Mutating an antibody against a PepSY domain-containing protein

The target is a PepSY domain-containing protein from Alphaproteobacteria, and its sequence may represent just one domain: MSTAVFGLFSSFGGLVANAQTSDVEDVKNLLAAQVRDQGHTCDEPQSATKEENLSKPDEEVWDLECEDATYRVKLVPDMAAEIEKIE

The binder is an antibody Fv, numbered sequentially along each chain, which starts as: VH: EVQLVESGGGLVKPGGSLRLSCAASGFTLSFYLIHWVRQAPGKGLEWVSSIFGLVSFIYYADSVKGRFTISRDNSGNSLFLQMNSLRVEDTAVYYCARFAFGSPNDSSGVSQDNWGQGTLVTVSS VL: QSVLTQTPSASGTPGQRVTISCSGSRSNIGSNGVYWFQQFPGAAPQLLIYRNNKRPSGVPARFSGSKSDTSASLAISGLRSEDEAHYYCAAWVSSSQRLVFGGGTKVTVL

Predicted starting complex, target first:
């Protein structure tokens, strides 16, 4: 997925944003694949949320909600993803 | 099989622009730290830019900030380097490289073939 | 120029052990995993060592890496003529978010 976002018009008339958001479905499916690749179950991924408060300048933290559990996935630049099962 | 293939190099005059591409296969770019690294003729390796993460963290060497832009197309599993305001000292072979490390369960990304073949950029009047 | 300092050249005869040093600081080498790359003339670099001392698939055991708080070493035991190449150390420095390279060491087999 490209990270490109179409700009919103900054006008008082309001803006109907056709801004291309990150494809949450793509992120959800990518995270689920990585979680399963590292030996976890992740039955039926439901949603993916970026944890802004836990993220650092070069570390990206996501919570992946699956039917069986929620998985916290930490992306670190020079390591494979770190995965923690949370409730 | 992991593979990175650069393209888009060529001859350009100072002040010109080029766009480099790096097509990746055998792995998902966004889970790895990916670098553009260049090598001027007869010289060592010099870092240019990097990208990492699903929402993208982007990093630049001081020598290229404001002139070069790294970007990624996840659907095409491709990486790009837009190079503007090119200078003679930007002349180099440009490589796309994946830095991958093992974890207990991630052995698939650790092979010798983590660099593309390179693409030559020549900036000359 | 290079943040990490390597001796520019090293040599040995076939069968000997050659050691290449890479000097840096606690903030780069001490705190981060060290890579070593091998580059033959006219070719792209190839990963030789990652995370200080680990070999990727296909790299023979005669290549070994080690590090201290401020330096890293690559050793080539049982030197062969095909080991004649340039060798570069590198580290991704998390604290400053940049990739740093050594200047390279040319290994010559006599």
């Amino acid at each position: 997925m490209s990270t490109a976002v179409f700009g919103l018009f900054s006008s008082f008339g309001g803006l109907v944003a056709n801004a291309q958001t990150s494809d949450v479905e793509d992120v959800k499916n990518l995270l689920a694949a990585q979680v399963r690749d590292q030996g976890h179950t992740c039955d039926e991924p439901q949603s993916a949320t970026k944890e802004e408060n836990l993220s650092k300048p070069d570390e990206e933290v996501w919570d992946l909600e699956c039917e069986d559990a929620t998985y916290r996935v930490k992306l670190v630049p020079d390591m494979a993803a770190e995965i923690e099962k949370i409730e | 099989e992991v593979q990175l293939v650069e393209s888009g190099g060529g001859l350009v005059k100072p002040g010109g622009s080029l766009r480099l591409s790096c097509a990746a296969s055998g792995f998902t770019l966004s889970f790895y730290l990916i670098h553009w690294v260049r090598q001027a003729p007869g010289k060592g390796l010099e870092w240019v830019s990097s990208i990492f993460g699903l929402v993208s963290f982007i990093y630049y060497a001081d020598s290229v900030k404001g002139r070069f832009t790294i970007s990624r197309d996840n659907s095409g599993n491709s990486l790009f380097l837009q190079m503007n305001s090119l200078r003679v000292e930007d002349t180099a072979v440009y490589y796309c490289a994946r830095f991958a490390f093992g974890s207990p369960n991630d052995s698939s990304g650790v092979s010798q073939d983590n660099w593309g073949q390179g693409t030559l950029v020549t900036v000359s009047s | 120029q290079s943040v990490l300092t390597q001796t520019p050249s090293a040599s040995g005869t076939p069968g000997q052990r050659v050691t290449i040093s890479c000097s840096g600081s606690r903030s780069n080498i001490g705190s981060n995993g060290v890579y070593w790359f091998q580059q033959f003339p006219g070719a792209a670099p190839q990963l030789l060592i990652y995370r200080n001392n680990k070999r990727p698939s296909g790299v023979p055991a005669r290549f070994s890496g080690s590090k201290s708080d401020t330096s890293a070493s690559l050793a080539i035991s049982g030197l062969r003529s095909e080991d004649e190449a340039h060798y570069y150390c590198a580290a991704w420095v998390s604290s400053s978010q940049r990739l740093v390279f050594g200047g390279g060491t040319k290994v010559t087999v006599l």

The target site combines a largely hydrophobic patch (Val27, Leu30, Leu31, Gln34, Trp62 and Leu75), the charged residues Lys50 and Glu60, and two loops, Lys56 to Glu59 and Val76 to Ala80.

All structures and binding changes here are computed predictions, not measurements. Each mutant is compared with the baseline, the best design so far. The first baseline is the starting antibody, which has no reliable position on the target.

The first mutant is heavy-chain L54K/V55Y/F57Y, in CDR-H2, where the original contacts are unknown. In silico, this combination should lower affinity for the target. The mutant cannot be placed reliably either, so no contacts explain the result.

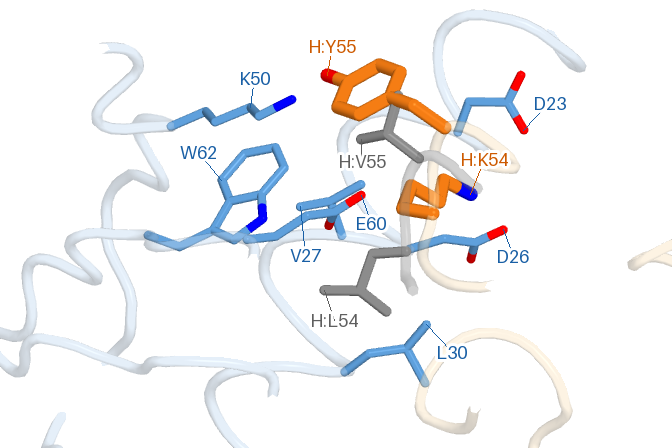
Heavy-chain L54K/V55Y near target Val27, Lys50, Glu60 and Trp62, with old side chains gray, new ones orange and target residues blue. Throughout, dashed lines are the polar contacts of just the one model drawn; the text goes by what most predictions agree on, which may be fewer bonds.

Next comes heavy-chain F57Y alone, again with no known contacts for the phenylalanine. It would seem that this leaves predicted affinity higher. The antibody now has a defined pose, in which Tyr57 hydrogen-bonds to target Lys50 and rests against Glu60. The added hydroxyl probably gives the ring a polar anchor. F57Y enters the baseline, and the earlier setback points to L54K, V55Y or both.

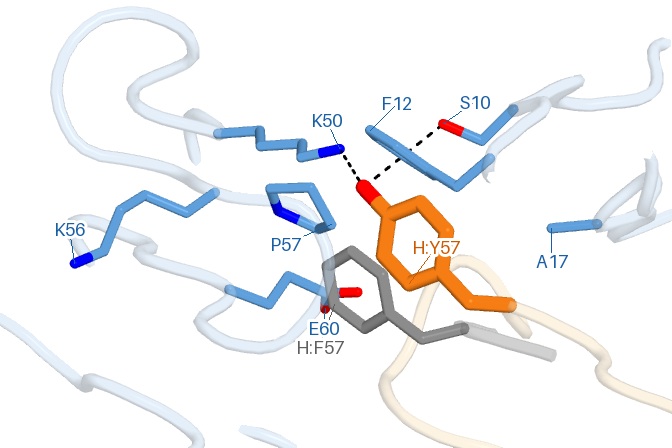
Heavy-chain F57Y beside target Lys50, Pro57 and Glu60.

Heavy-chain F31Y/F99D/G102V changes Phe31 in CDR-H1, which nestles against target Leu30, Leu31, Gln34 and Leu75. In CDR-H3, Phe99 grazes target Pro77 and Asp78, and Gly102 grazes Met79. For this trio, the model expects binding to fall sharply. The pose becomes uncertain, and no single mutation can be blamed.

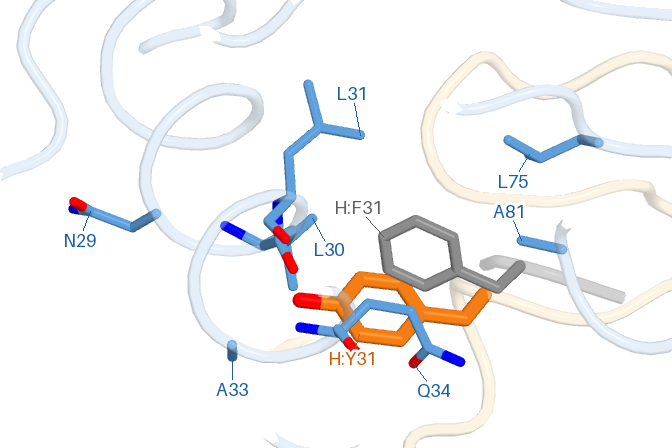
Heavy-chain F31Y, overlaid on the earlier pose, with target Leu30, Leu31, Gln34 and Leu75.

Heavy-chain F31Y/S103R is then paired with light-chain Y35E. Besides Phe31, this alters Ser103, which lies against target Ala80, and Tyr35, which brushes target Asp78. The set probably impairs predicted binding severely. No dependable pose remains. F31Y is a recurring suspect, though a glutamate near target Asp78 could also be repelled.

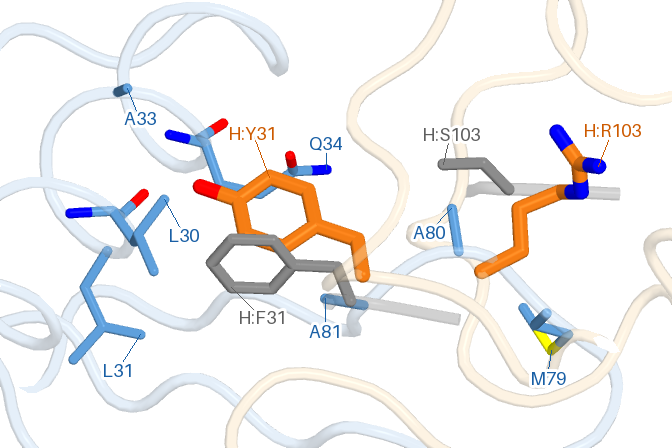
Heavy-chain F31Y/S103R, overlaid on the earlier pose, with target Leu30, Leu31, Met79 and Ala80.

Heavy-chain F31S changes only the ring lying against the target's leucines. By prediction, it may render the antibody far less potent at binding than the baseline. The placement dissolves, suggesting that a small polar residue cannot replace phenylalanine on this greasy surface.

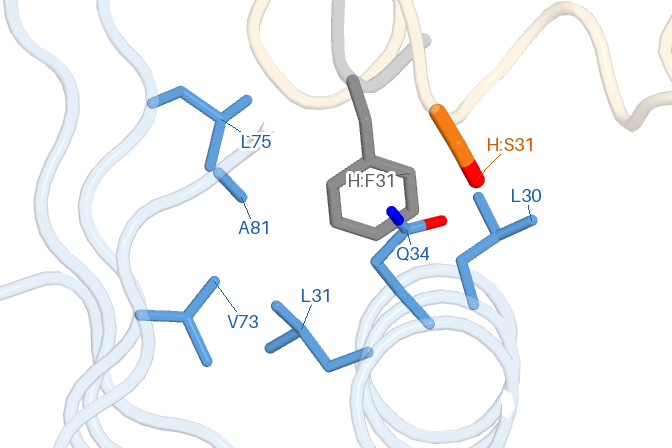
Heavy-chain F31S, overlaid on the earlier pose, with target Leu30, Leu31, Gln34 and Leu75.

Heavy-chain G53K replaces a glycine that lightly touches target Glu60 and Leu75. The mutation greatly compromises modelled affinity. No clear pose emerges despite the nearby negative charge, perhaps because the loop needs glycine's small size or backbone freedom.

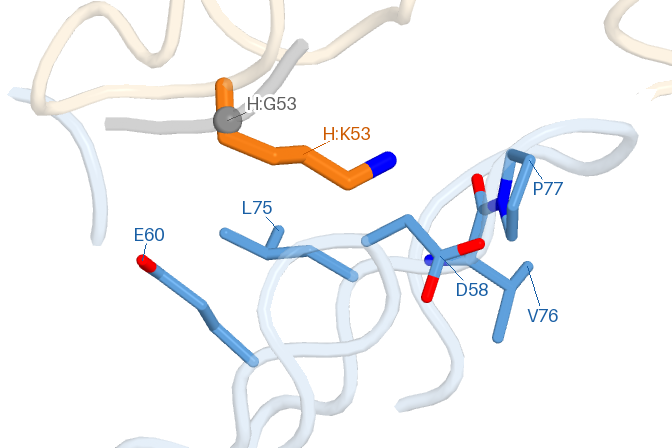
Heavy-chain G53K near target Asp58, Glu60 and Leu75.

Heavy-chain L33V shortens a side chain resting on target Pro77. In silico, it should lower affinity substantially. The antibody loses its defined position, possibly because valine cannot reach the proline ring as leucine does.

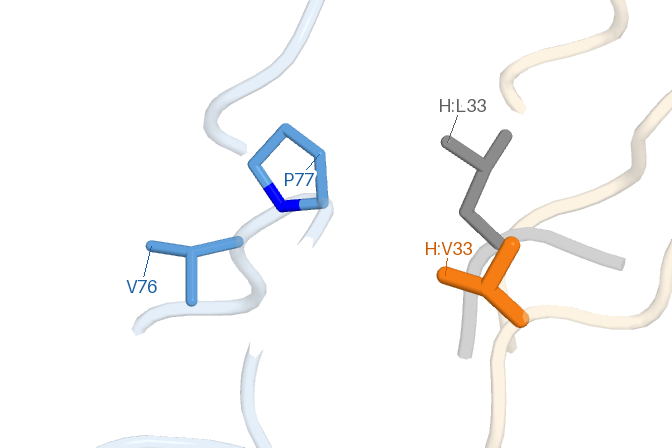
Heavy-chain L33V, overlaid on the earlier pose, with target Val76 and Pro77.

Heavy-chain F52T swaps out a ring that contacts target Asp58, Glu59, Leu75 and Val76. It would seem to leave computed affinity much lower. The complex is no longer well defined, and threonine is probably too small to span both target loops.

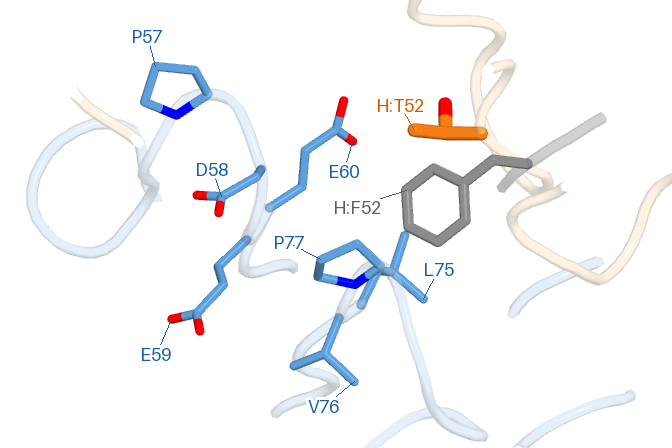
Heavy-chain F52T among target Asp58, Glu59, Leu75 and Val76.

Heavy-chain T28N alters a CDR-H1 residue that skims target Leu30 and Gln34. For T28N, the model expects binding to rise. Asparagine skims the same pair, while heavy-chain Val55 loses its contact with target Lys50, so the contacts do not explain the gain. T28N is carried forward.

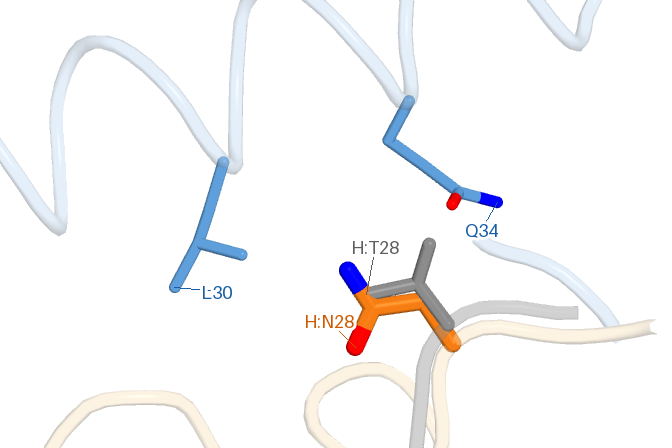
Heavy-chain T28N beside target Leu30 and Gln34.

Next is heavy-chain L54I/V55S/S111G. Leu54 lies against target Leu30, Leu31 and Trp62, Val55 also touches Trp62, and both make backbone hydrogen bonds to target Glu60. Ser111 has no steady contact. This set probably improves predicted binding greatly.

Ile54 now fits against target Val27, Leu31, Trp62 and Leu75, and Ser55 adds hydrogen bonds to target Lys50 and Glu60. Both backbone bonds persist, though heavy-chain Asn74 leaves target Leu30. Nonpolar and polar groups may each be better matched, but no mutation is isolated. All three join the baseline.

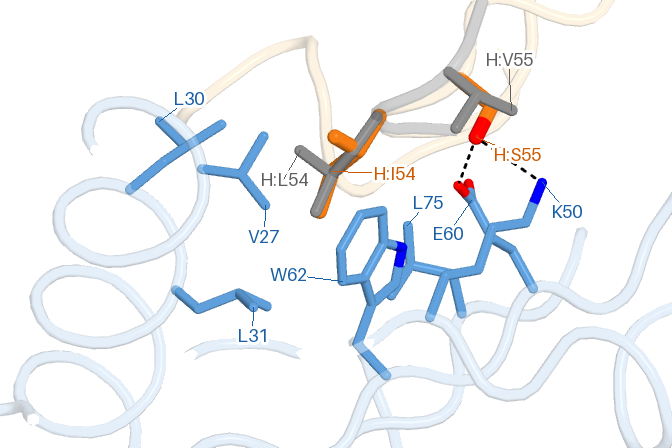
Heavy-chain L54I/V55S with target Val27, Leu31, Lys50, Glu60, Trp62 and Leu75.

In heavy-chain Y59H/F101V/S107H, the outgoing Tyr59 hydrogen-bonds to the backbone of target Pro57, Phe101 leans on target Asp78 and Met79, and Ser107 has no lasting contact. The trio may render the antibody more potent at binding than the baseline, according to the prediction.

His59 only brushes target Pro57, but Val101 forms backbone-to-backbone hydrogen bonds with target Asp78 and Ala80. Light-chain Gln97 also gains packing and a hydrogen bond with target Asp58. A smaller residue at 101 may let the backbones approach, although the credit cannot be divided. All three are kept.

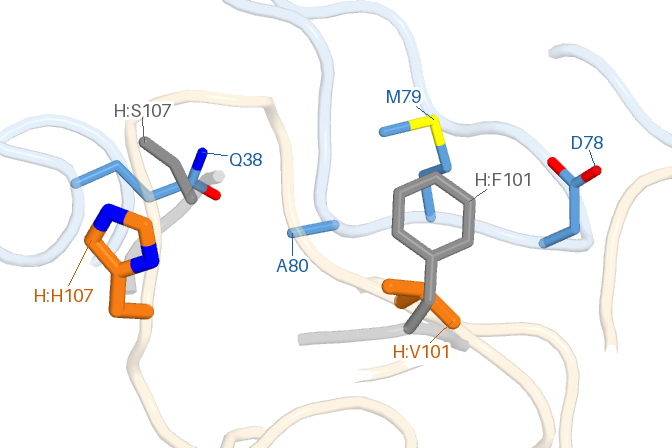
Heavy-chain F101V/S107H with target Asp78, Met79 and Ala80.

Heavy-chain G53N/V101I comes with light-chain Y35W. These change the glycine near target Glu60 and Leu75, the backbone-bonded valine, and a tyrosine now resting on target Asp78. The mutations badly compromise expected affinity. No trustworthy pose is found. All three add bulk, so crowding is plausible.

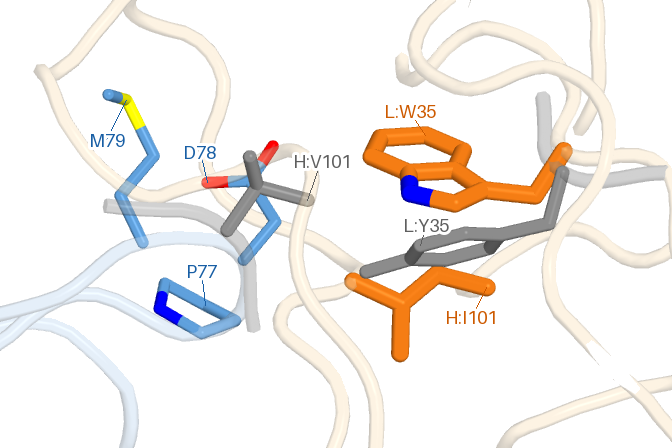
Heavy-chain V101I and light-chain Y35W, overlaid on the earlier pose, with target Pro77, Asp78 and Met79.

Heavy-chain G53A/Y57E with light-chain Y35S revisits two of those positions and replaces Tyr57, which bonds to target Lys50 and contacts Pro57 and Glu60. In silico, this should lower affinity steeply. The placement is again unresolved. Losing Gly53 may matter, as may putting a glutamate beside target Glu60.

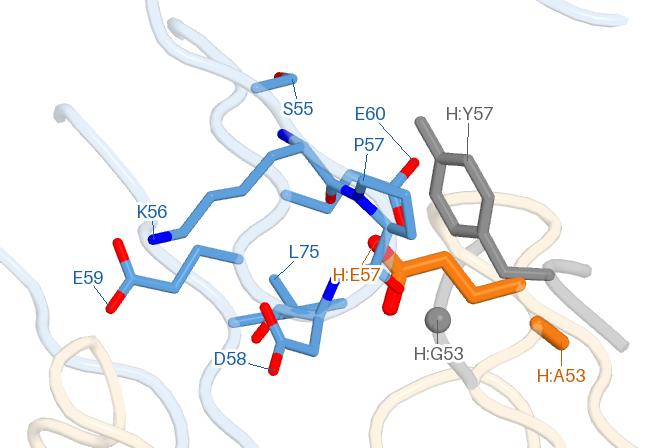
Heavy-chain G53A/Y57E, overlaid on the earlier pose, with target Pro57, Glu59, Glu60 and Leu75.

Heavy-chain S30I/Y57S/V101M changes Ser30, which grazes target Leu30 and Leu75, along with the hydrogen-bonding Tyr57 and Val101. Here the model expects binding to hold about level, and the baseline stays. Ile30 settles against target Leu30 and Met101 keeps both backbone bonds. However, Ser57 merely skims target Pro57, and light-chain Tyr35 loses its packing against target Asp78. Gains may offset losses, or Tyr57 may matter less now that Ser55 also bonds to target Lys50.

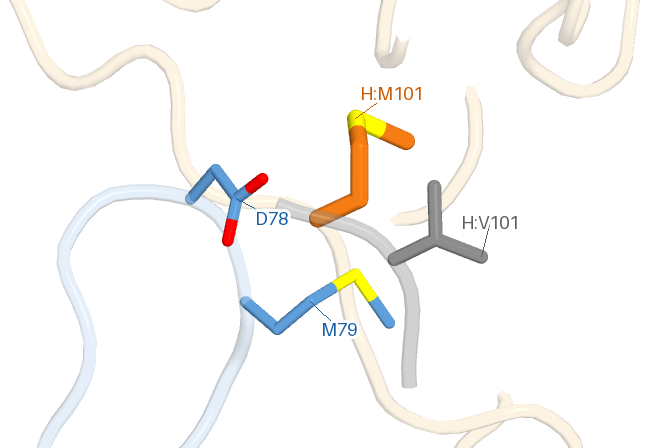
Heavy-chain V101M beside target Asp78 and Met79.

Heavy-chain V101W enlarges the residue whose backbone pairs with target Asp78 and Ala80. It probably impairs modelled binding heavily. The pose shifts and the Ala80 bond disappears. Heavy-chain Ala100 loses its packing against target Asp78 and Met79, as does light-chain Arg51 against Asp78, although light-chain Tyr35 gains a hydrogen bond to that aspartate. Tryptophan seems too bulky for a close fit.

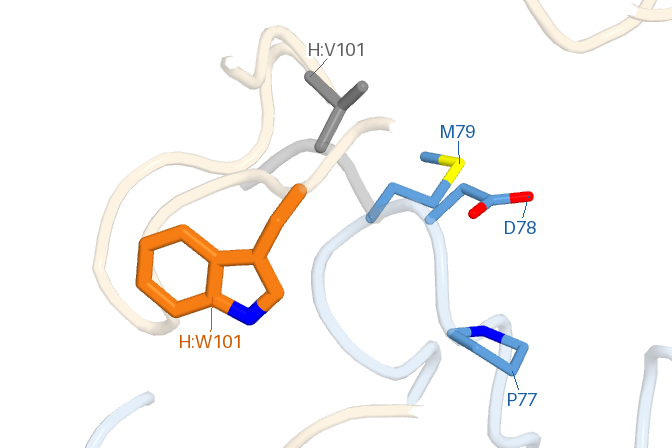
Heavy-chain V101W, with the old binder overlaid on the new pose, near target Pro77, Asp78 and Met79.

Heavy-chain F52S replaces the ring that now touches target Pro57, Asp58, Glu59, Leu75 and Val76. It would seem to leave predicted affinity far lower. As with threonine, no convincing pose survives, which suggests that the ring's broad surface matters.

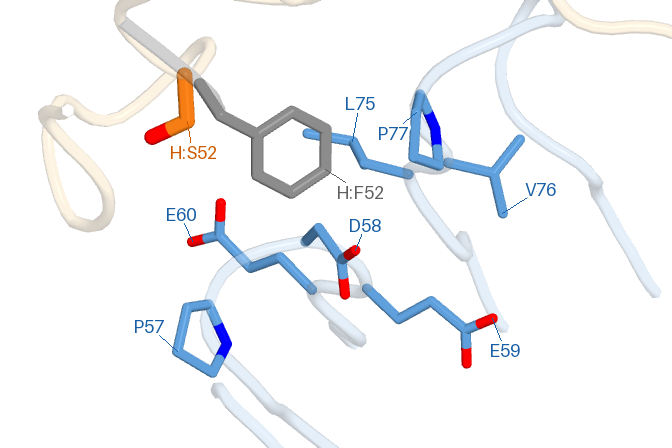
Heavy-chain F52S, overlaid on the earlier pose, with target Pro57, Asp58, Glu59, Leu75 and Val76.

The best design carries heavy-chain T28N/L54I/V55S/F57Y/Y59H/F101V/S107H/S111G, has a confidently modelled interface, and is predicted to bind far better than the start: VH: EVQLVESGGGLVKPGGSLRLSCAASGFNLSFYLIHWVRQAPGKGLEWVSSIFGISSYIHYADSVKGRFTISRDNSGNSLFLQMNSLRVEDTAVYYCARFAVGSPNDHSGVGQDNWGQGTLVTVSS VL: QSVLTQTPSASGTPGQRVTISCSGSRSNIGSNGVYWFQQFPGAAPQLLIYRNNKRPSGVPARFSGSKSDTSASLAISGLRSEDEAHYYCAAWVSSSQRLVFGGGTKVTVL

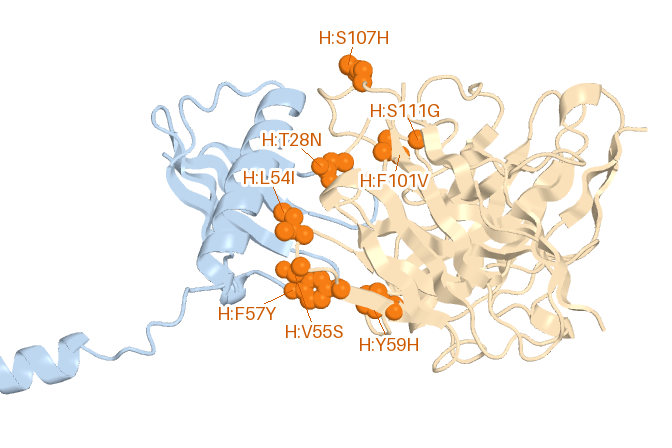
The final complex, with the target pale blue, the binder pale orange and mutated side chains as orange spheres.

For this target, the predictions favor a hydrophobic core of heavy-chain residues: Phe31 and Ile54 on the leucine-rich patch, Leu33 on target Pro77, and Phe52 across both loops. Beside it, they favor hydroxyls at heavy-chain 55 and 57 facing target Lys50 and Glu60, and a moderately sized residue at heavy-chain 101 whose backbone can pair with target Asp78 and Ala80. Light-chain Arg51 forms a salt bridge with target Asp78, and light-chain Trp92, Ser94 and Gln97 hydrogen-bond to target Asp58, though none of these four is tested by mutation. In the heavy chain, the predictions argue against shrinking Phe31, Leu33 or Phe52, replacing Gly53, or putting tryptophan at 101.